The target is the FAS1-like dehydratase domain-containing protein from Pseudomonadota.

Target sequence: MAIDRKFLGFALPPFKVTATPERIARFADAIGERNPLYRAGIAPPTFLKVLEGEDNSSRRILDALGVPLPRVLHAEQQFDYLAPVRVGDELKVERRVADLYDKKGGEMDFIVIETNFTGPSGMLVARSRQIVLVRNAPRSH

Starting binder, a 65-residue minibinder: QEPLMTIVLRFTPIGEDADGVTYDVLVTVTNFADPDAEPVIETKTVFVAKDDRGLPIKIRVQPPQ

Computed backbone of the complex, before any changes:
């Protein structure tokens, strides 16, 4: 595995995001979502991806691990909702590298990133789990 | 604690060019708050640009009915 295992458990400092009406409307427009519920009531289900990426946080994680973006493939994204994200919600975001492993004899590295979203009361609102695949340079030449 | 809803996107790369990667995405939405709801499963094809900083492209997902 090209990624150093010392980065298992690597975490960004916690940060806050706000699901503002303007951000939700822009996201809904970009994905073609027309249901008024997702503009006046609750955030669209995939909007968590926007919130977790605040301030280039996904890029900062990959940079810390020494991962070149051109080698990155998406493998899986999971969102778990314990409560809906409502328009106007302020959430605390905590992101960490939850697992690191390789496959095909080290040809592919996998990064599992977990993100927790908590409300002002400290209650968990949602969780994101992303699996990123990193292709290592081909061998043989 | 068990969630009210889970959304899983599974990406399968099906093509790549100089500008990015095309994926088939299997989307599974499970509503745990409605015991009678079946999971909603759909497939989408998406293009992700190589300079998209490792973030997935914005994908519209419908909750289970």
């Amino acid at each position: 595995m090209a990624i150093d295992r010392k980065f298992l458990g690597f975490a960004l400092p916690p940060f806050k995001v706000t699901a503002t009406p303007e951000r939700i409307a822009r996201f809904a427009d970009a994905i073609g979502e027309r249901n008024p519920l997702y503009r006046a009531g609750i955030a669209p289900p995939t909007f968590l991806k926007v919130l977790e990426g605040e301030d280039n946080s996904s890029r900062r994680i990959l940079d810390a691990l020494g991962v070149p973006l051109p080698r990155v493939l998406h493998a899986e994204q999971q969102f778990d909702y314990l409560a809906p994200v409502r328009v106007g919600d302020e959430l605390k975001v905590e992101r960490r590298v939850a697992d690191l492993y390789d496959k095909k004899g080290g040809e592919m590295d996998f990064i599992v990133i977990e993100t927790n979203f908590t409300g002002p009361s400290g209650m968990l609102v949602a969780r994101s789990r992303q699996i990123v695949l990193v292709r290592n340079a081909p061998r043989s030449h | 604690q068990e969630p009210l809803m889970t959304i899983v996107l599974r990406f399968t790369p099906i093509g790549e060019d100089a500008d990015g990667v095309t994926y088939d995405v299997l989307v599974t939405v499970t509503n745990f708050a409605d015991p009678d709801a079946e999971p909603v499963i759909e497939t989408k094809t998406v293009f992700v640009a190589k300079d998209d900083r490792g973030l997935p492209i914005k994908i519209r997902v419908q909750p289970p009915q």

Every structure and every verdict below is a model's computed view of the interface, not a laboratory measurement, so whether any of these designs really binds is unknown.

## Round 1: M5Y + G54I

Problem: The binder's M5 sits in strand 1 and its G54 in a loop. Does the M5Y + G54I variant lose or gain predicted affinity relative to the parent sequence, here the starting design?

Solution: It is predicted to gain affinity, so Y5 and I54 carry forward. Y5 keeps what M5 had: paired backbone H-bonds with the target's Y81 and packing against it. G54 only grazes the target, while I54 packs against S58, R59, L62 and L69. Glycine has no side chain, so the added nonpolar surface may help, but the two substitutions are not separated.

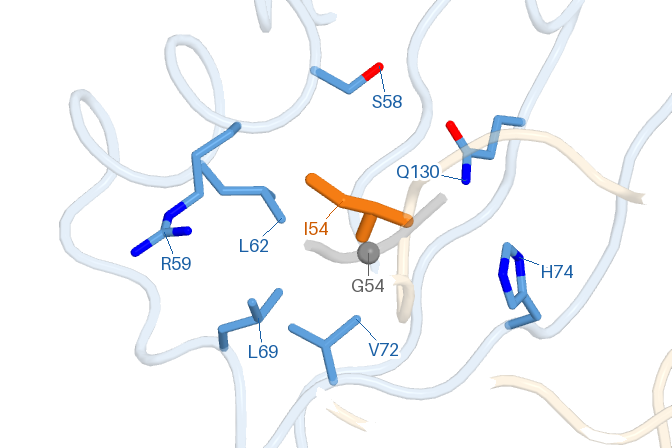
Close-up of G54I, with the old side chain in gray, the new one in orange and target residues including S58, R59, L62 and L69 in blue. In every panel, a dashed line is a polar contact in that particular model; the text goes by what most predictions agree on, which may be fewer bonds.

## Round 2: R53P + P63R

Problem: Both binder residues lie in loops. Does R53P + P63R outperform the parent sequence in predicted binding?

Solution: No, the two are predicted to perform alike, and the parent sequence stays. R53 packs on the target's L69 and P70, and its side chain H-bonds to the backbone of P70 and V72. P53 loses those side-chain bonds but packs on L69 and V72 and keeps its own backbone H-bond to H74. R63 still packs on Y38, trading P45 for I42. R53 also sits near the target's R135, a like charge, which may be why losing it costs little.

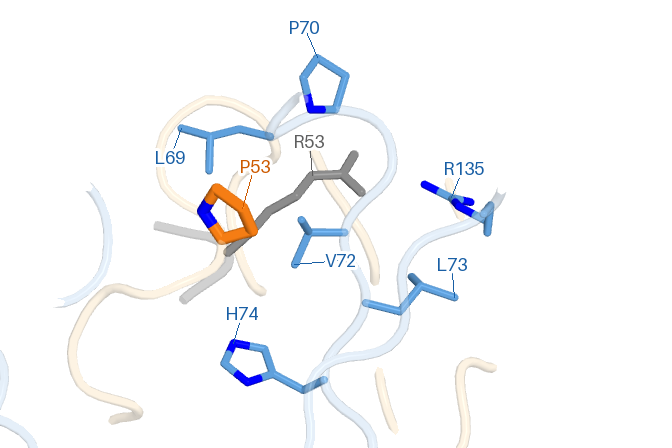
Close-up of R53P, with the target's L69, P70, V72, H74 and R135.

## Round 3: R53P + P56F

Problem: R53P returns, now joined by P56F in the same loop. What does the pair do to the predicted interaction with the target?

Solution: Nothing notable; the interaction is predicted to hold, and the parent sequence is unchanged. P53 now packs on the target's R59 and loses its backbone H-bond to H74. P56 packs on V50, whereas F56 finds no steady partner. I54 also lets go of L62 and L69. These losses would suggest a weaker design, so the contacts don't explain the even result.

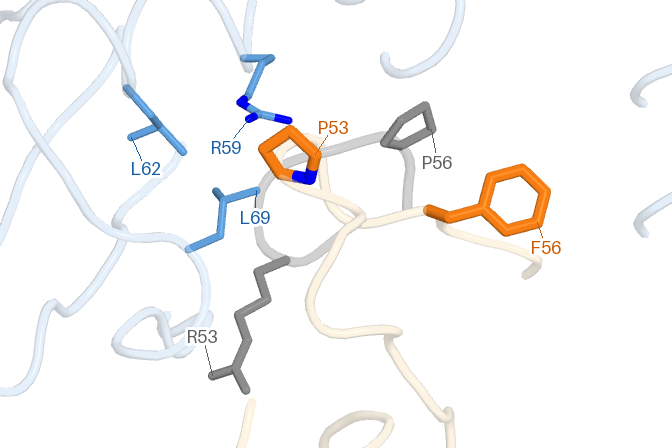
Close-up of R53P + P56F, the old binder laid onto the new pose, with the target's R59, L62 and L69.

## Round 4: V48A + I57W

Problem: V48 is in strand 3 of the binder and I57 in a loop. Does V48A + I57W make the binder stickier to the target, by prediction?

Solution: No, it is predicted to be about equally sticky, and the parent sequence remains. V48 packs on the target's H74, which the smaller A48 only grazes. I57 packs on H74 and Q77, while W57 turns to F27 and K49. Tryptophan's large nonpolar surface may make up for what is lost.

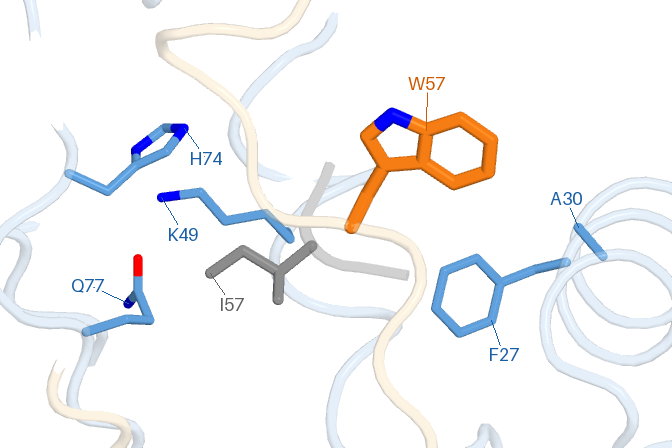
Close-up of I57W, with the target's F27, A30, K49, H74 and Q77.

## Round 5: L9K + Q62M

Problem: L9 sits in strand 1 and Q62 in a loop. Does the L9K + Q62M variant lose or gain predicted affinity?

Solution: It is predicted to lose affinity, so neither substitution is kept. K9 retains the backbone pairing with the target's Q77 but no longer packs on F79. M62 drops Q62's H-bond to E33, and the backbone H-bond from I59 to T46 also goes. A charged lysine is probably a poor neighbor for F79, though the loss at Q62 may contribute.

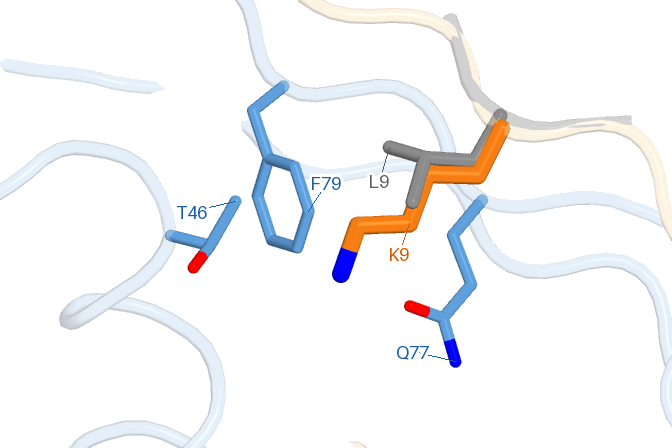
Close-up of L9K, with the target's T46, Q77 and F79.

## Round 6: E16D + R53T

Problem: E16 is in strand 1, and R53 is in its familiar loop. Does E16D + R53T outperform the parent sequence in predicted binding?

Solution: No, they are predicted to perform alike, and the parent sequence stands. D16 keeps the salt bridge with the target's R135, as expected when one acid replaces another. T53 keeps only the backbone H-bond to H74, giving up arginine's packing on L69 and P70 and its side-chain H-bonds. As with R53P, losing the arginine does not register.

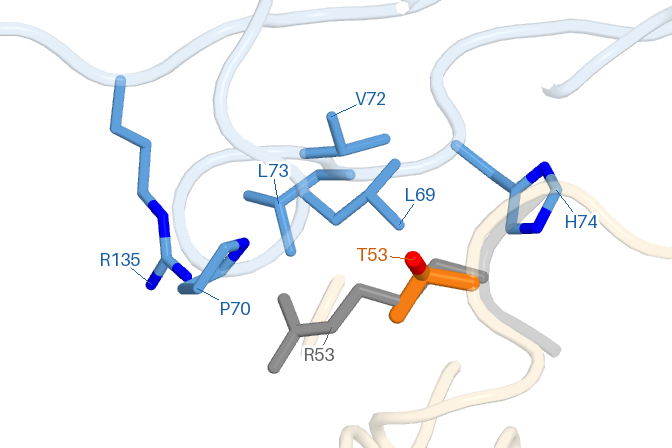
Close-up of R53T, with the target's L69, P70, V72, H74 and R135.

## Round 7: Y23I + V61S

Problem: Y23 lies in strand 2 and V61 in a loop. What does Y23I + V61S do to the predicted interaction?

Solution: It is predicted to loosen it, and the parent sequence is retained. Y23 packs on the target's H74 and H-bonds to its backbone through the side chain; I23 makes no steady contact. S61 likewise loses V61's packing on T46. Isoleucine has no hydroxyl with which to replace tyrosine's H-bond, a likely part of the cost, but V61S may share it.

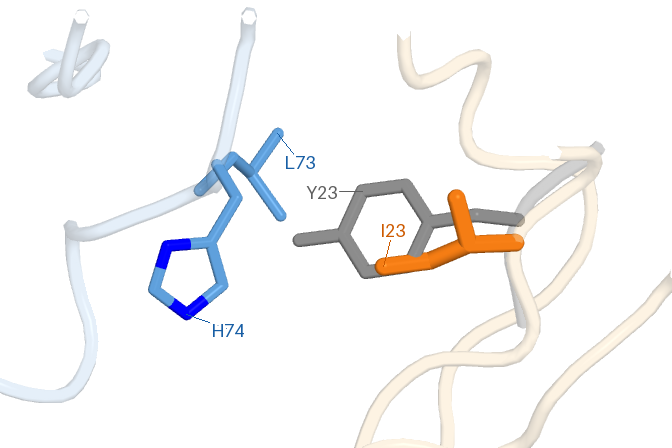
Close-up of Y23I, with the target's L73 and H74.

## Round 8: L9H + F11L

Problem: Both residues belong to strand 1. Does L9H + F11L make the binder stickier, by prediction?

Solution: No, it is predicted to be less sticky, so the parent sequence stays. H9 keeps the backbone pairing with the target's Q77 but loses packing on F79. L11 keeps every contact listed for F11: H74, A75 and E76, plus the backbone pairing with A75. The more polar histidine may suit F79 less well than leucine, but the loss of F11's aromatic ring could matter too.

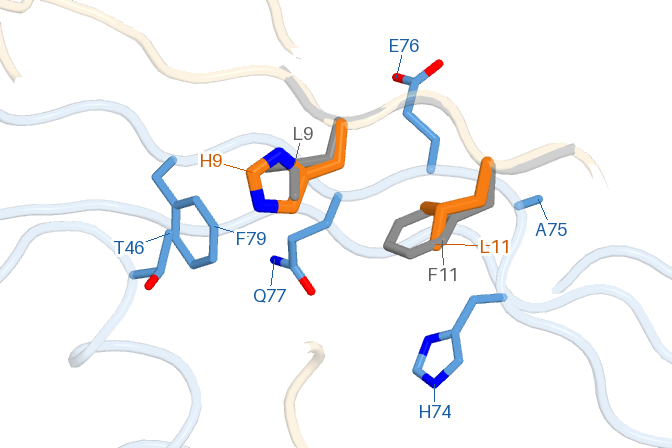
Close-up of L9H + F11L, with the target's H74, A75, E76, Q77 and F79.

## Round 9: I7L + R53S

Problem: I7 sits in strand 1, and R53 is tested once more. Does the I7L + R53S variant lose or gain predicted affinity?

Solution: Neither gain nor loss is predicted, and the parent sequence is unchanged. L7 packs on the target's P45 and F79 and pairs with F79's backbone, just as I7 does. S53 keeps only the backbone H-bond to H74. Leucine and isoleucine are similar in size and both nonpolar, which probably explains the easy exchange at position 7.

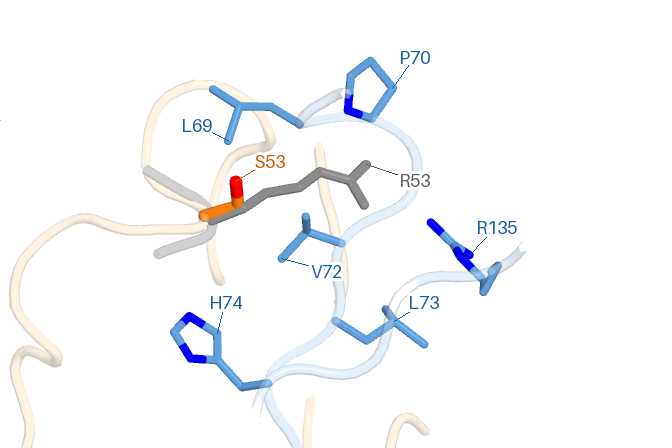
Close-up of R53S, with the target's L69, P70, V72, H74 and R135.

## Round 10: L9M + R60G

Problem: L9 is in strand 1 and R60 in a loop. Does L9M + R60G outperform the parent sequence in predicted binding?

Solution: No, they are predicted to perform alike, and the parent sequence remains. M9 keeps its pairing with the target's Q77 but loses F79, just as K9 and H9 do, so that lost contact alone cannot explain their poorer results. Methionine's nonpolar character may be what spares it. G60 gives up R60's salt bridge with E33 at no visible cost.

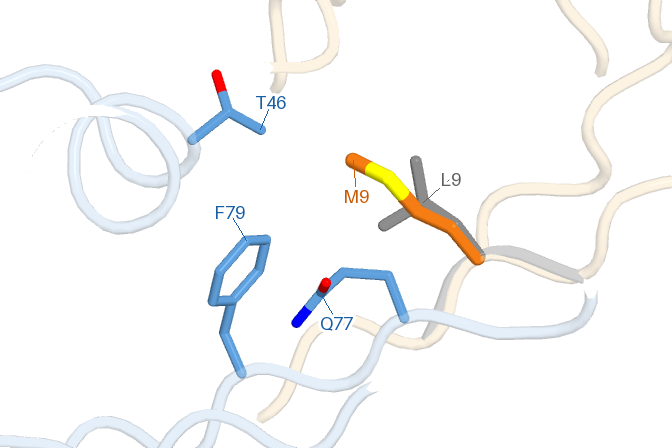
Close-up of L9M, with the target's T46, Q77 and F79.

## Round 11: V48T + I54A

Problem: V48 is in strand 3; I54 is the loop residue carried forward from Round 1. What does V48T + I54A do to the predicted interaction?

Solution: Nothing notable; it is predicted to hold, and I54 stays in the parent sequence. T48 only grazes the target's H74. A54 brushes S58 and R59 and loses L62 and L69. Shrinking I54 without a penalty leaves it uncertain how much G54I adds to the Round 1 gain.

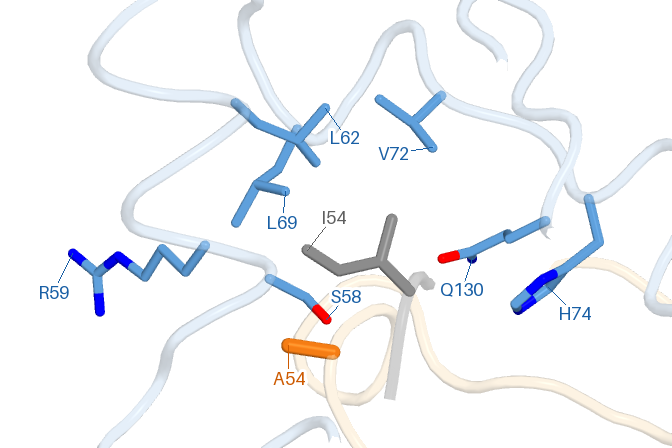
Close-up of I54A, with the target's S58, R59, L62 and L69.

## Round 12: E2Q + R60L

Problem: Both residues are in loops. Does E2Q + R60L make the binder stickier, by prediction?

Solution: No, about equally sticky, and the parent sequence stays. E2 only grazes the target's L82, and Q2 does not hold even that. L60 still packs on E33 but loses the salt bridge and the contact with I31. Together with R60G, this suggests that the charge at position 60 is not essential.

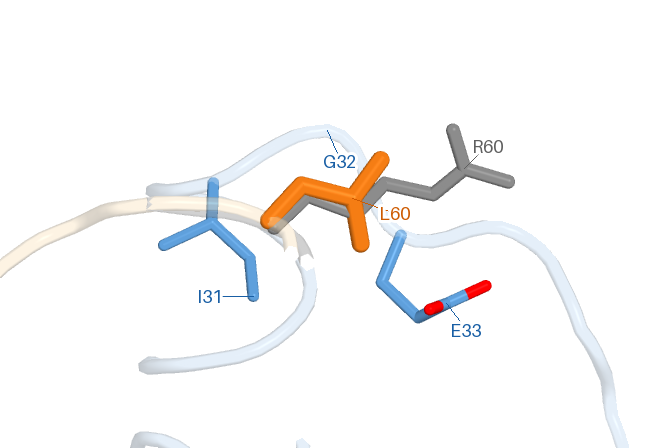
Close-up of R60L, with the target's I31, G32 and E33.

## Round 13: I7L + K50E

Problem: I7L returns from strand 1, paired with K50E in a loop. Does this variant lose or gain predicted affinity?

Solution: Neither is predicted, and the parent sequence stands. L7 again reproduces I7's contacts with the target's P45 and F79. K50 grazes L69 and E50 grazes P70, so reversing the charge probably matters little where contact is this light.

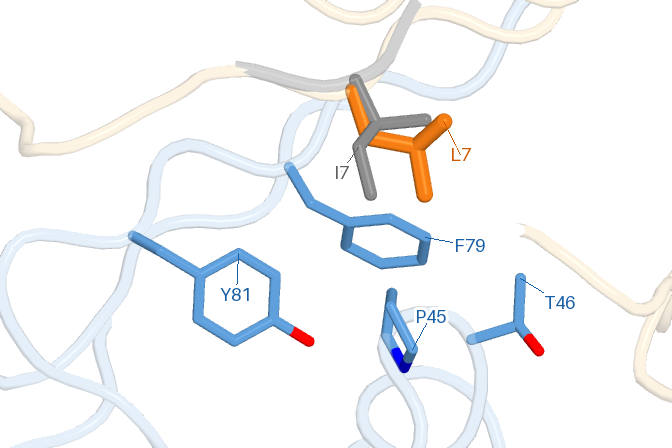
Close-up of I7L, with the target's P45, T46, F79 and Y81.

## Round 14: P56F + K58P

Problem: P56F reappears with R53 intact, alongside K58P in the same loop. Does the pair outperform the parent sequence in predicted binding?

Solution: Yes, it is predicted to outperform, so F56 and P58 carry forward. P56 packs on the target's V50; F56 now packs on F27 and I31, and its backbone H-bonds to H74. P58 only grazes I31, where K58 packs. I54 shifts from S58 toward V72 and L73. An aromatic ring suits nonpolar F27 and I31, a plausible source of the gain, but F56 finds no such place in Round 3 and K58P is never tested alone.

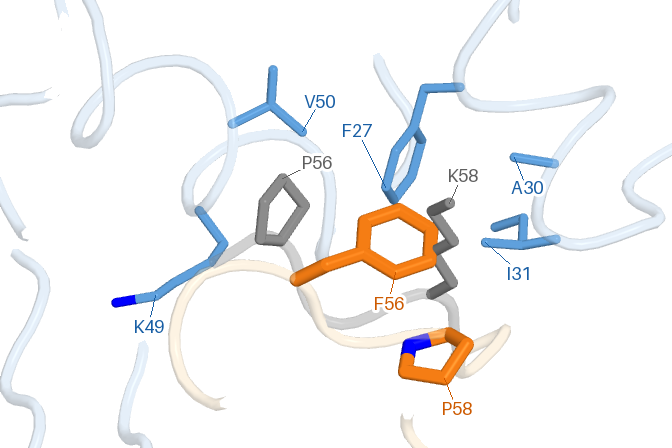
Close-up of P56F + K58P, with the target's F27, A30, I31, K49 and V50.

## Round 15: Q1W + V8S

Problem: Q1 sits in the loop before strand 1, and V8 within the strand. What does Q1W + V8S do to the predicted interaction?

Solution: It is predicted to loosen it, and the parent sequence is kept. W1 holds Q1's contacts with the target's L82 and L124 and adds D80 and R127. V8 packs on E76 and Q78, while S8 only grazes Q77 and Q78. The smaller, more polar serine may cost more than tryptophan brings, though the pair is not separated.

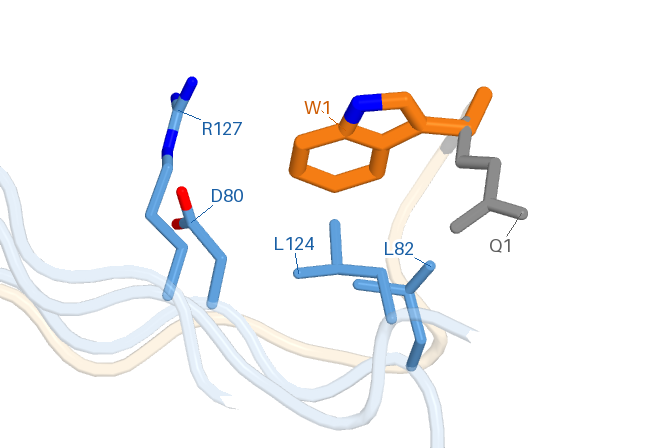
Close-up of Q1W, with the target's D80, L82, L124 and R127.

## Round 16: E2S + F11I

Problem: E2 is in the leading loop and F11 in strand 1. Does E2S + F11I make the binder stickier, by prediction?

Solution: No, less sticky, so the parent sequence stays. S2 grazes the target's L82 as E2 does. I11 keeps all of F11's listed contacts, but R10 nearby loses its salt bridge with E76. Losing the aromatic ring may hurt, as it may in F11L.

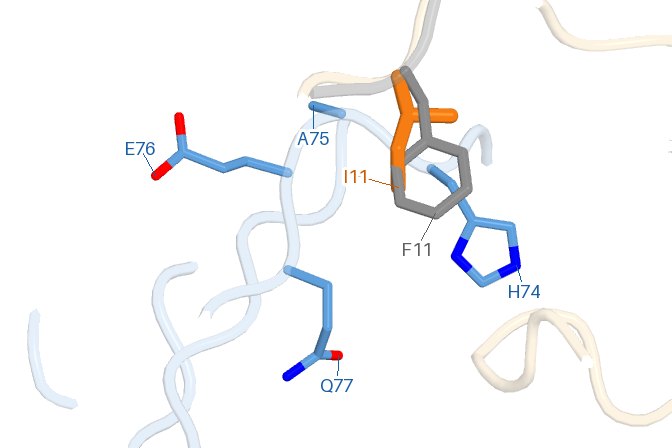
Close-up of F11I, with the target's H74, A75, E76 and Q77.

## Round 17: L4F + F11Y

Problem: Both residues are in strand 1. Does the L4F + F11Y variant lose or gain predicted affinity?

Solution: It is predicted to lose affinity, and the parent sequence remains. F4 keeps L82 and adds the target's Y81, A83 and P84. Y11 keeps H74 and A75 but no longer packs on E76. More contacts are gained than lost, so they don't explain the result.

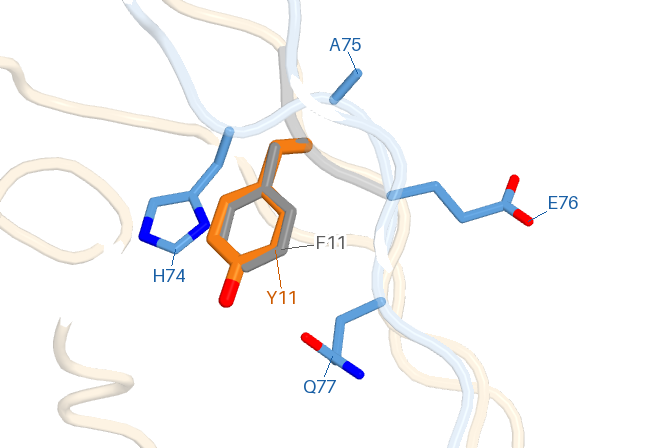
Close-up of F11Y, with the target's H74, A75, E76 and Q77.

## Round 18: Q1A + I7K

Problem: Q1 is in the leading loop and I7 in strand 1. Does Q1A + I7K outperform the parent sequence in predicted binding?

Solution: No, it is predicted to underperform by a wide margin, and the parent sequence is retained. Q1 packs on the target's L82 and L124, and I7 on P45 and F79. In the variant, neither residue can be placed reliably against the target. A lysine charge probably sits badly between P45 and F79, where leucine is tolerated, though Q1A may add to the damage.

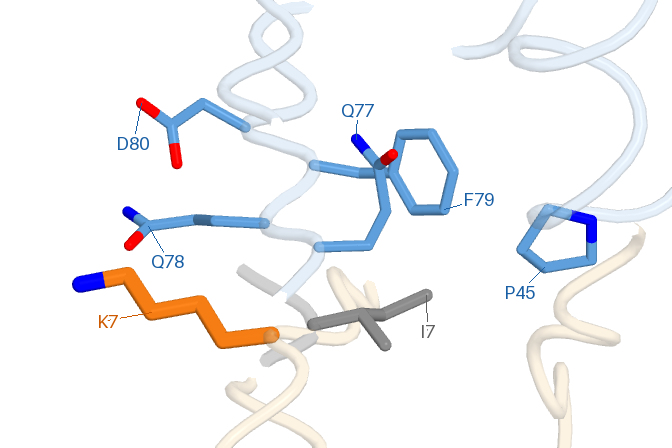
Close-up of I7K, the variant laid onto the earlier design's pose, with the target's P45, Q77, Q78, F79 and D80.

## Round 19: I57F + P63D

Problem: Both residues lie in loops. What does I57F + P63D do to the predicted interaction?

Solution: Nothing notable; it is predicted to hold, and the parent sequence stays. F57 keeps the target's K49, H74 and Q77 and adds T46 and F79. D63 swaps P45 for I42 and a backbone H-bond to Y38. Position 57 again accepts a large aromatic, without visible benefit.

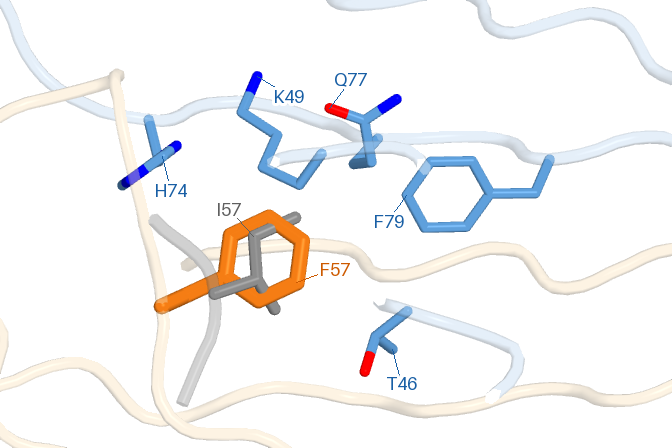
Close-up of I57F, with the target's T46, K49, H74, Q77 and F79.

## What this target wants from a binder

The best design by prediction is the one from Round 14: the start plus M5Y + G54I + P56F + K58P.

Final sequence: QEPLYTIVLRFTPIGEDADGVTYDVLVTVTNFADPDAEPVIETKTVFVAKDDRILFIPIRVQPPQ

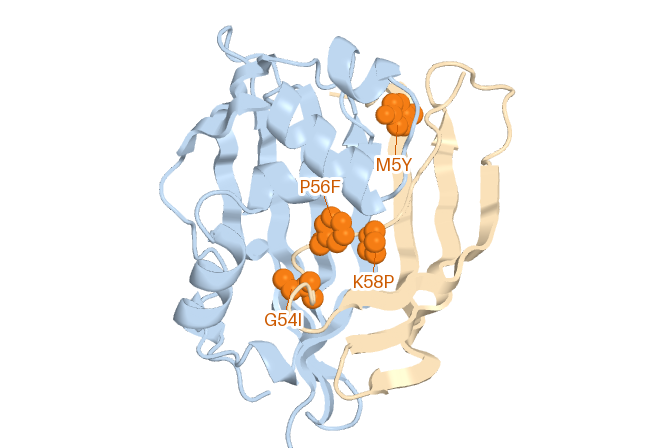
The whole final complex, target in pale blue and binder in pale orange, with the side chains that differ from the start as orange spheres.

The predictions favor a binder whose strand 1 pairs with the target's strand from A75 to Y81 and presents nonpolar side chains there. Position 7 wants isoleucine or leucine against P45 and F79; lysine is best avoided. Position 9 accepts leucine or methionine, while lysine and histidine appear in weaker variants. Position 11 looks best left as phenylalanine, since leucine, isoleucine and tyrosine all coincide with losses, each alongside another substitution. With similar doubt, V8 and Y23 are worth keeping.

In the loop, phenylalanine at 56 is favored when it can reach F27 and I31, as it does beside P58. Tyrosine at 5 belongs to a favorable pair, but its own share is unknown, as is that of I54. Positions 48, 53, 57, 60 and 63 tolerate the changes tried, so they offer freedom rather than a clear route to improvement. Contacts alone are an imperfect guide: some variants lose several at no predicted cost, and others gain them yet fare worse.